# Redesigning an antibody Fv against a bacterial carboxymuconolactone decarboxylase-like domain-containing protein

Target: MKDNSLSQAIVCVEYNEAGHETRAFYDKARERLDVLLNALKVFGHHPEYGHVFTDTLLTILKDGVLPWKIKELLILKTTFENDCTYCLVQHERLAGKLGISASKIADLQGMKYETSEHFTDAERALLDFCRQLAQDSSAVSVDTWARIRQHWSDPEIVDAAYVTTFYVGVSKFISTLGIELEPEFSGLRPRLHNG

Starting Fv, with the heavy chain (HC) and light chain (LC) each numbered sequentially: VH: QVQLQESGPGLVKPSQTLSLTCSFSGFSLSNPLIAVGWIRQPSGKGLEWLAHIRTERKKDYNPSLKSRLTISKDTSKNQVSLKITSVTAADTAVYFCARESVMYFNSNDWGQGTLVTVSS VL: DIQMTQSTSSLSASVGDRVTITCRASQDIYYFLSWYQQKPGKAVKLLIYYARNLQSGVPSRFSGSGSGTDYTLTISSLQQEDFATYFCLQDYGTPYTFGQGTKLEIK

The two are predicted to dock like this:
Amino acid sequence: MKDNSLSQAIVCVEYNEAGHETRAFYDKARERLDVLLNALKVFGHHPEYGHVFTDTLLTILKDGVLPWKIKELLILKTTFENDCTYCLVQHERLAGKLGISASKIADLQGMKYETSEHFTDAERALLDFCRQLAQDSSAVSVDTWARIRQHWSDPEIVDAAYVTTFYVGVSKFISTLGIELEPEFSGLRPRLHNG
Amino acid sequence: QVQLQESGPGLVKPSQTLSLTCSFSGFSLSNPLIAVGWIRQPSGKGLEWLAHIRTERKKDYNPSLKSRLTISKDTSKNQVSLKITSVTAADTAVYFCARESVMYFNSNDWGQGTLVTVSS
Amino acid sequence: DIQMTQSTSSLSASVGDRVTITCRASQDIYYFLSWYQQKPGKAVKLLIYYARNLQSGVPSRFSGSGSGTDYTLTISSLQQEDFATYFCLQDYGTPYTFGQGTKLEIK
């Protein structure tokens, strides 16, 4: 496969060349996220969607119904299932900043979480649900539903399902539009990627 | 313009509690992606990270000092405080506060530092 | 705790020299390493973040490299204002830890 087909990627609008609404979006996104990542800069072409996307992202990337650490495990699991290198690099970094070890992240691959000492039974139940949902939502088994209900409430399950499906969409969006890693992250291959 | 400034007592007697305040501008700790941390440097020695606070429930302490440290914030005043109990001469150092970010890389902005001397 | 080792505590060099300073972690830190410059009476200055990215406003003669456990700061052509103490910081895991520092002195 051609890893160098980047010439077909959407070209982000640079701040100094942007119109008023795009600059306003960039300014607000940078203020709220403390950084303007390329995944957000592509919305320079569509600042209205950019604002809504950023609101959704900030609702996910904080402690809420589920703790942020738990949501990062779900995001990373979804990223492994959908093979999004951009998402993996960014979220492996964020997970590290939140205190999730590299060995715990490595054990998200495949079914390793089922036997790994890094996870509680509650986490394993949620990760198995996430794996099935990220692959094919119609394939979430009756046993998996029973397992997750032993540990998690309906609001928590809805949070997990939404985070998972949101990042299925993000993974496809990033990959299809050919969004490149920022220069400061280029050439820093995720150590956990089996690619 | 991110700015941080430390203030402290200058001189503290052994066994007392050392209280430090970091006053900052250009960012807010109402943003849950931002933390303020404390670092110290004894004269002629290396740097030692002490603690940071992001929210009242998201604090981390250096385990070697954990029982003696308390970090807290006052978001409305843009201040972070550090207390160190039962001080000894080993706690004599320049104390720095620094801005940290979860979404970006840590410690982009440091205060100028404040010297605290523990005199027996 | 993750230990950071700067094997050289002091280094003598002349203006124009190429200087390298190495920092070794006790475990893989996955590029979570920064380089700082410290001068007496001055604020601590970030030079390099995420192992190899030049901080805005830092001269291009500074560069960072490395991966895994071994990281290097390079000054390609030493200037008079570069005589200072340099230290690394890992922020992969708390407690965050610093190298011991390398004092760069005029020869």

All structures and binding outcomes here are computed, not measured.

## HC CDR3 and neighbouring loops

The first design is HC Y104D + LC Y31S, replacing tyrosines that rest on target V35 and L188, respectively. The pair probably impairs binding severely, and no reliable complex emerges. An aspartate near target D34 could be repelled, and serine would cover little of L188, but either change could be responsible.

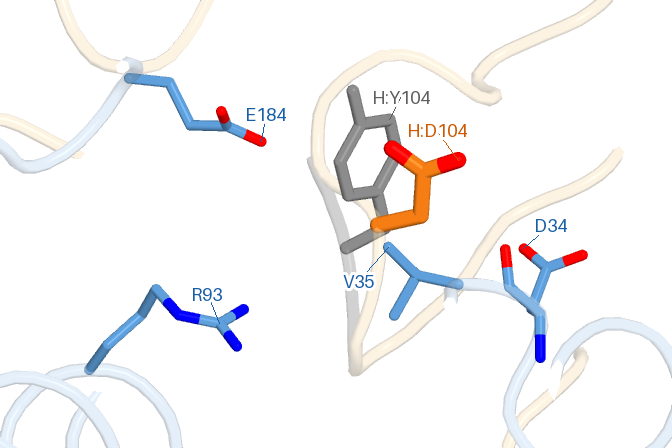
HC Y104D near target D34, V35, R93 and E184, with the old side chain gray, the new one orange and target residues blue. The close-ups each come from a single predicted structure, whose polar contacts are dashed; the text counts only contacts that most of the models share.

HC V102R replaces a valine lying against target W68. Relative to the current lead, still the starting Fv, predicted binding deteriorates sharply, leaving no trustworthy pose. Arginine is probably too long and polar for a spot lined by target W68, L94 and L98, and it brings positive charge near K97.

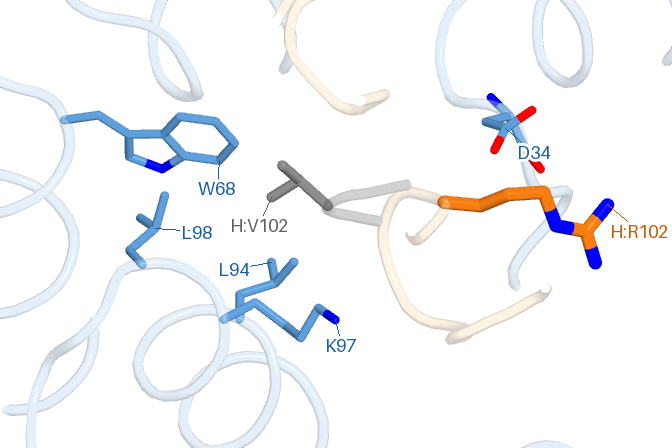
HC V102R, laid onto the earlier pose, with target D34, W68, L94, K97 and L98.

HC S101D + HC F105Y alters a serine hydrogen-bonded to target D34 and a phenylalanine touching target R93 and F185. This is likely a far poorer binder, and its placement is uncertain. Setting one carboxylate against another is the obvious suspect, though the tyrosine's hydroxyl may also fit badly.

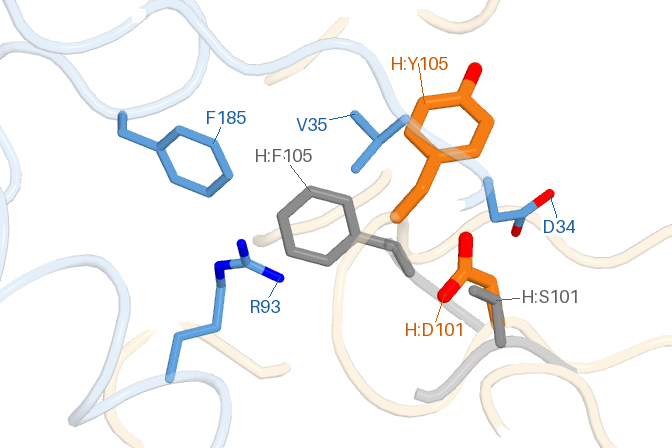
HC S101D + HC F105Y, laid onto the earlier pose, with target D34, V35, R93 and F185.

In HC I34E + HC R54T, the original isoleucine contacts target D34, while the arginine only grazes target W68 and L98. The computed verdict is strongly detrimental, with no dependable complex. Again an acid lands near D34, although the loss of the arginine may contribute.

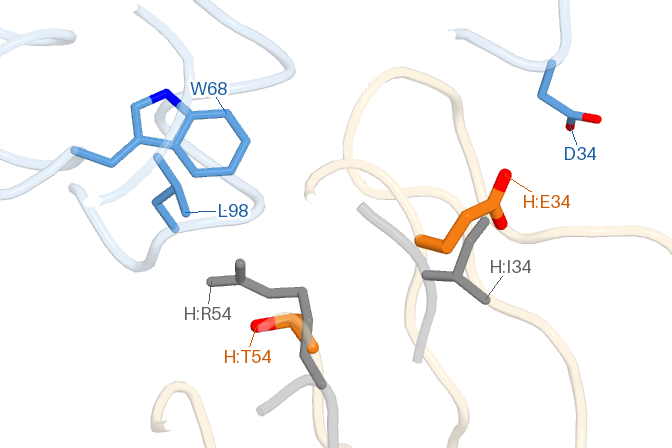
HC I34E + HC R54T with target D34, W68 and L98.

## Around target W68, R93 and K97

HC V102D + LC F32W changes the valine on target W68 and a phenylalanine against target R93 and K97. Predicted binding afterward is much weaker, and the Fv finds no convincing position. Burying aspartate among hydrophobic residues should be costly, as with arginine, and the larger tryptophan might add crowding.

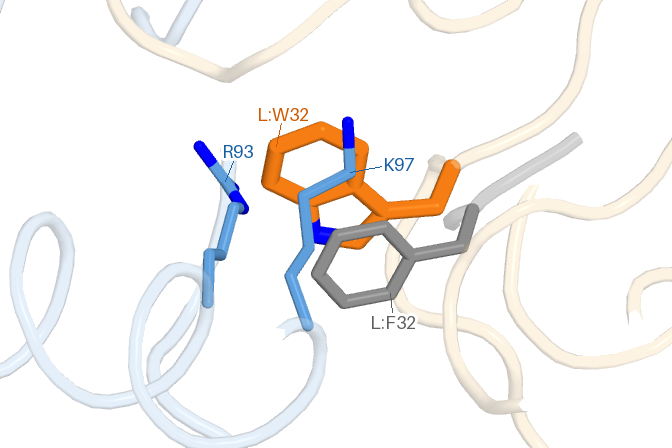
LC F32W with target R93 and K97.

HC V102I + LC Y50V changes that same valine, plus a tyrosine spanning target R93, F185 and L188. Should the binder carry both, its predicted affinity holds roughly steady. The isoleucine reaches target W68, L94, K97 and L98, whereas LC V50 keeps only F185. A gain may be offsetting a loss, and all three substitutions at HC 102 fit a preference for a nonpolar side chain. Neither change is kept.

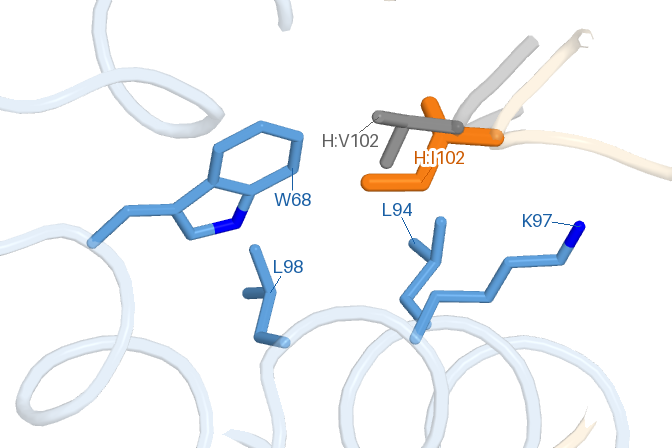
HC V102I with target W68, L94, K97 and L98.

HC R99T + LC Y30P removes an arginine salt-bridged to target D34 and a tyrosine resting on target A102 and R191. This probably impairs binding badly, and no credible pose results. Threonine cannot supply the positive charge, while proline gives up the aromatic ring and may distort LC CDR1. Their effects cannot be separated.

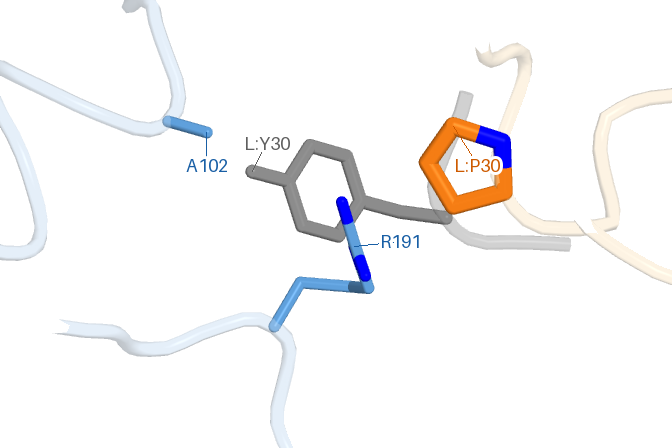
LC Y30P with target A102 and R191.

## HC CDR1 and the CDR3 loops

HC L33I + HC Y104S changes a leucine touching target L33 and W68, along with the tyrosine on target V35. Relative to the current lead, modelled binding improves, so both changes carry forward. The isoleucine keeps both partners, and the serine sits against target D34. HC V102 gains target L98, while LC N53 loses its hydrogen bond to the target E184 backbone. The loops may settle more snugly, though neither change can take the credit alone. The tyrosine is evidently replaceable, so the first design's trouble more likely lies in the added charge or in LC Y31S.

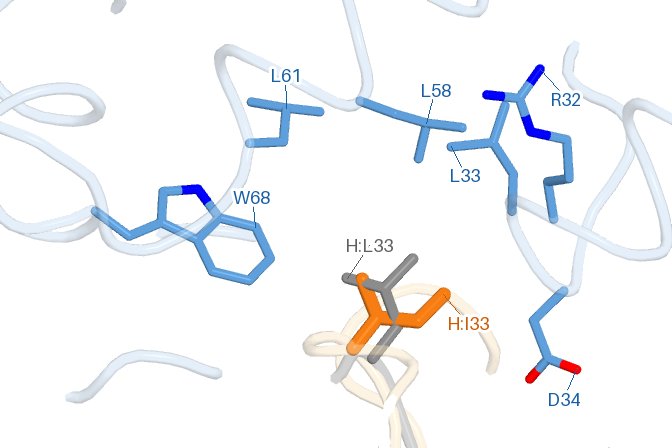
HC L33I with target R32, L33, D34, L58, L61 and W68.

HC A35L enlarges a residue that has no consistent contact with the target. It is likely a better binder than the current lead and takes its place. The leucine makes no steady contact either, but HC R54 gains a salt bridge to target D63, and LC R52 slips off target L188. Direct contacts don't explain the gain; the leucine may support the loops from within the Fv.

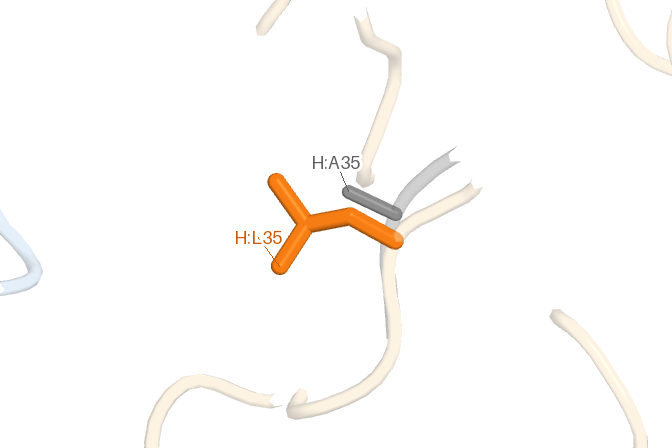
HC A35L, with no target residue close enough to draw.

HC S104N + LC D91S replaces the serine beside target D34 and an aspartate salt-bridged to target K97. The predicted effect is inconsequential, so the current lead stays. The asparagine touches target D34 and V35 and hydrogen-bonds to the D34 backbone, while LC S91 hardly reaches K97. However, LC Y96 now hydrogen-bonds to K97, HC V102 leans on it, and LC R52 regains target L188. These contacts may make up for the missing salt bridge.

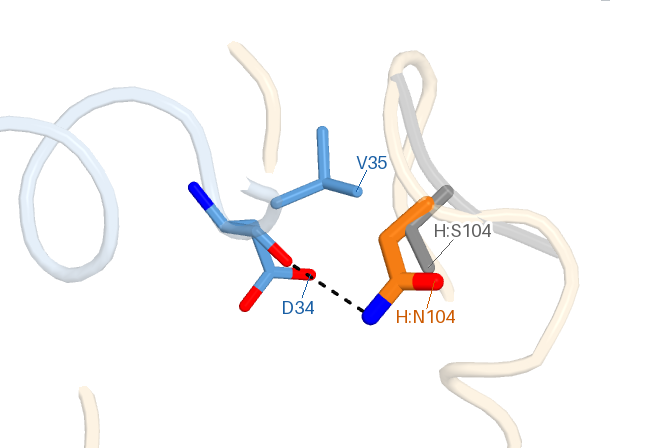
HC S104N with target D34 and V35.

## The rim and the centre of the interface

HC K58R + LC D28E makes two charge-preserving changes. In the current lead, the lysine touches target D63 without its original salt bridge, and the aspartate pairs with target R189. Computed binding after the swap is stronger, and both changes are kept. The arginine forms a salt bridge with D63, while the glutamate trades R189 for contact with target P190. LC Y30 gains target P190 and L192, and LC F32 also reaches L192. Better charge pairing, wider coverage of the target's C-terminal stretch, or both could account for the gain.

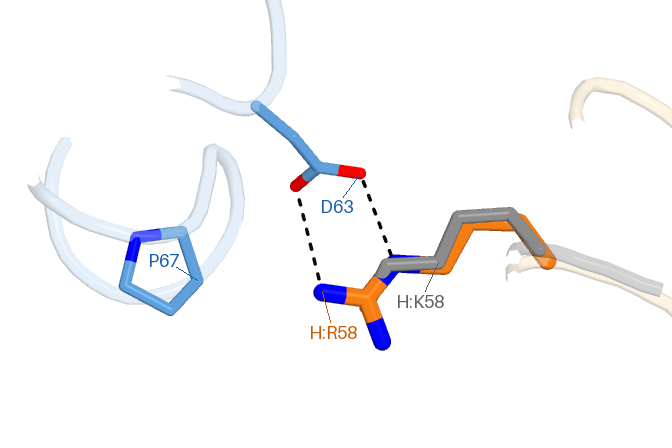
HC K58R with target D63 and P67.

HC R99Y + HC M103E changes the arginine paired with target D34 and a methionine nestled among target L33, V35 and L94, whose backbone hydrogen-bonds to target R93. With both changes, affinity is expected to fall steeply, and no reliable complex forms. Tyrosine, like threonine earlier, cannot balance D34's charge, and glutamate is a poor match for the methionine's greasy surroundings. Either could be enough.

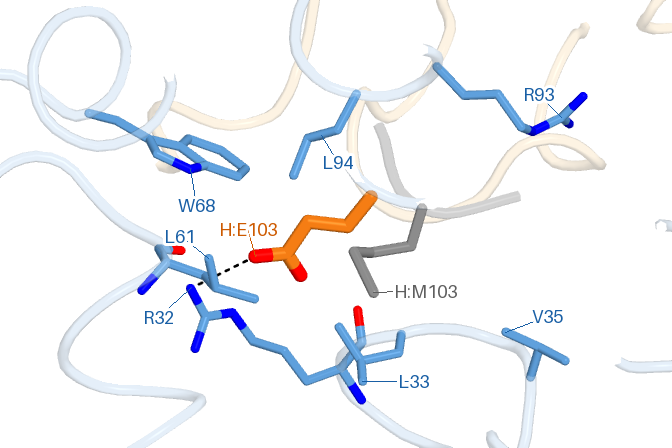
HC M103E with target R32, L33, V35, L61, W68, R93 and L94.

HC D60N + LC G93E involves two residues with no lasting target contact. It probably impairs binding, so it is dropped. Neither new side chain engages the target steadily. LC N53 recovers its bond to the target E184 backbone, but HC F105 loses target F185, and LC Y30 loses target P190 and L192. The effect looks indirect, perhaps because replacing a flexible glycine shifts LC CDR3.

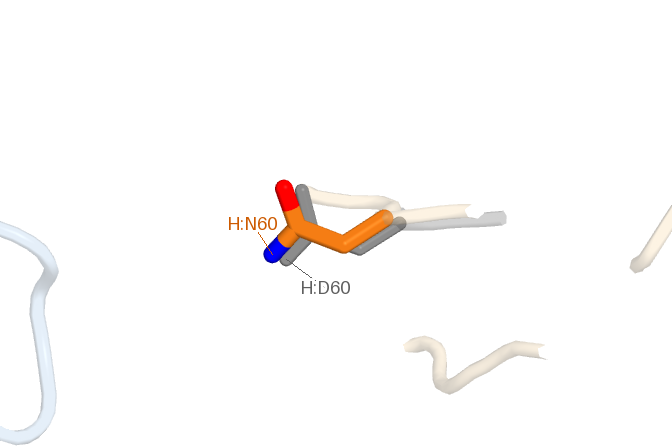
HC D60N, with no target residue near enough to show.

HC S101N replaces the serine that hydrogen-bonds to target D34 and, through its backbone, to target K97. Relative to the current lead, predicted binding deteriorates greatly. The asparagine still bonds to D34 and adds the target L33 backbone, and HC E100 gains a salt bridge to K97. Yet the backbone bond to K97 disappears, as do the contacts of HC V102 with target L98, HC F105 with target F185, and HC S107 with target D34. The larger side chain probably displaces the loop, which could also apply to the similarly sized aspartate tried earlier.

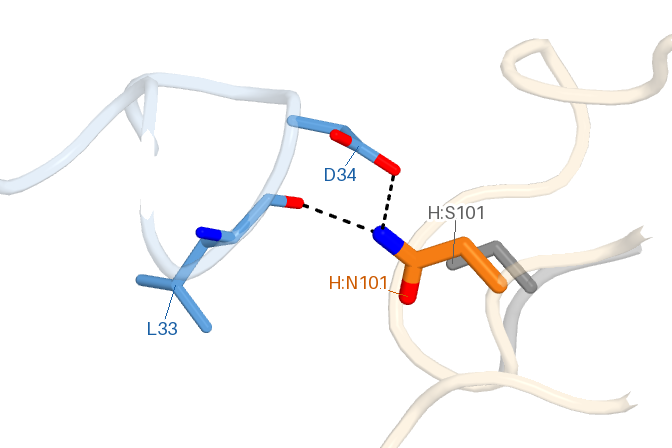
HC S101N with target L33 and D34.

## What the target wants

The best design carries HC L33I + HC A35L + HC K58R + HC Y104S + LC D28E. It has a confidently modelled interface and is predicted to bind far better than the starting Fv.

Its sequence: VH: QVQLQESGPGLVKPSQTLSLTCSFSGFSLSNPIILVGWIRQPSGKGLEWLAHIRTERRKDYNPSLKSRLTISKDTSKNQVSLKITSVTAADTAVYFCARESVMSFNSNDWGQGTLVTVSS VL: DIQMTQSTSSLSASVGDRVTITCRASQEIYYFLSWYQQKPGKAVKLLIYYARNLQSGVPSRFSGSGSGTDYTLTISSLQQEDFATYFCLQDYGTPYTFGQGTKLEIK

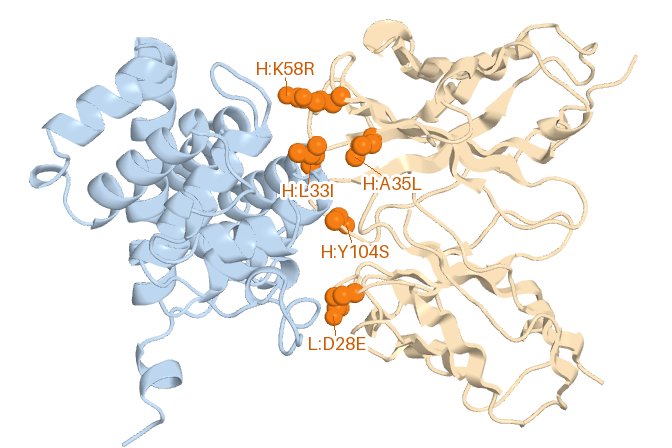
The final complex, with the target pale blue, the binder pale orange and the changed side chains as orange spheres.

The predictions favor surrounding target D34 with a positive charge at HC 99 and small hydrogen-bonding side chains at HC 101 and 107. HC 104 accommodates a small, neutral polar residue. The hydrophobic patch of target L33, V35, W68, L94 and L98 suits nonpolar residues: isoleucine at HC 33, valine or perhaps isoleucine at HC 102, and methionine at HC 103. Leucine at HC 35 appears to help indirectly.

In the favored model, aromatics at HC 105 and LC 30, 31, 32 and 50 cover target K97, F185 and the stretch from L188 to L192. HC R58 pairs with target D63, and LC D91 pairs with target K97, though that bridge may be replaceable.

The predictions argue against acids near target D34, charges in the hydrophobic patch, removing HC R99 and enlarging HC S101. Only HC V102R and HC S101N were isolated as harmful in the calculations, so the other warnings are inferences from paired changes.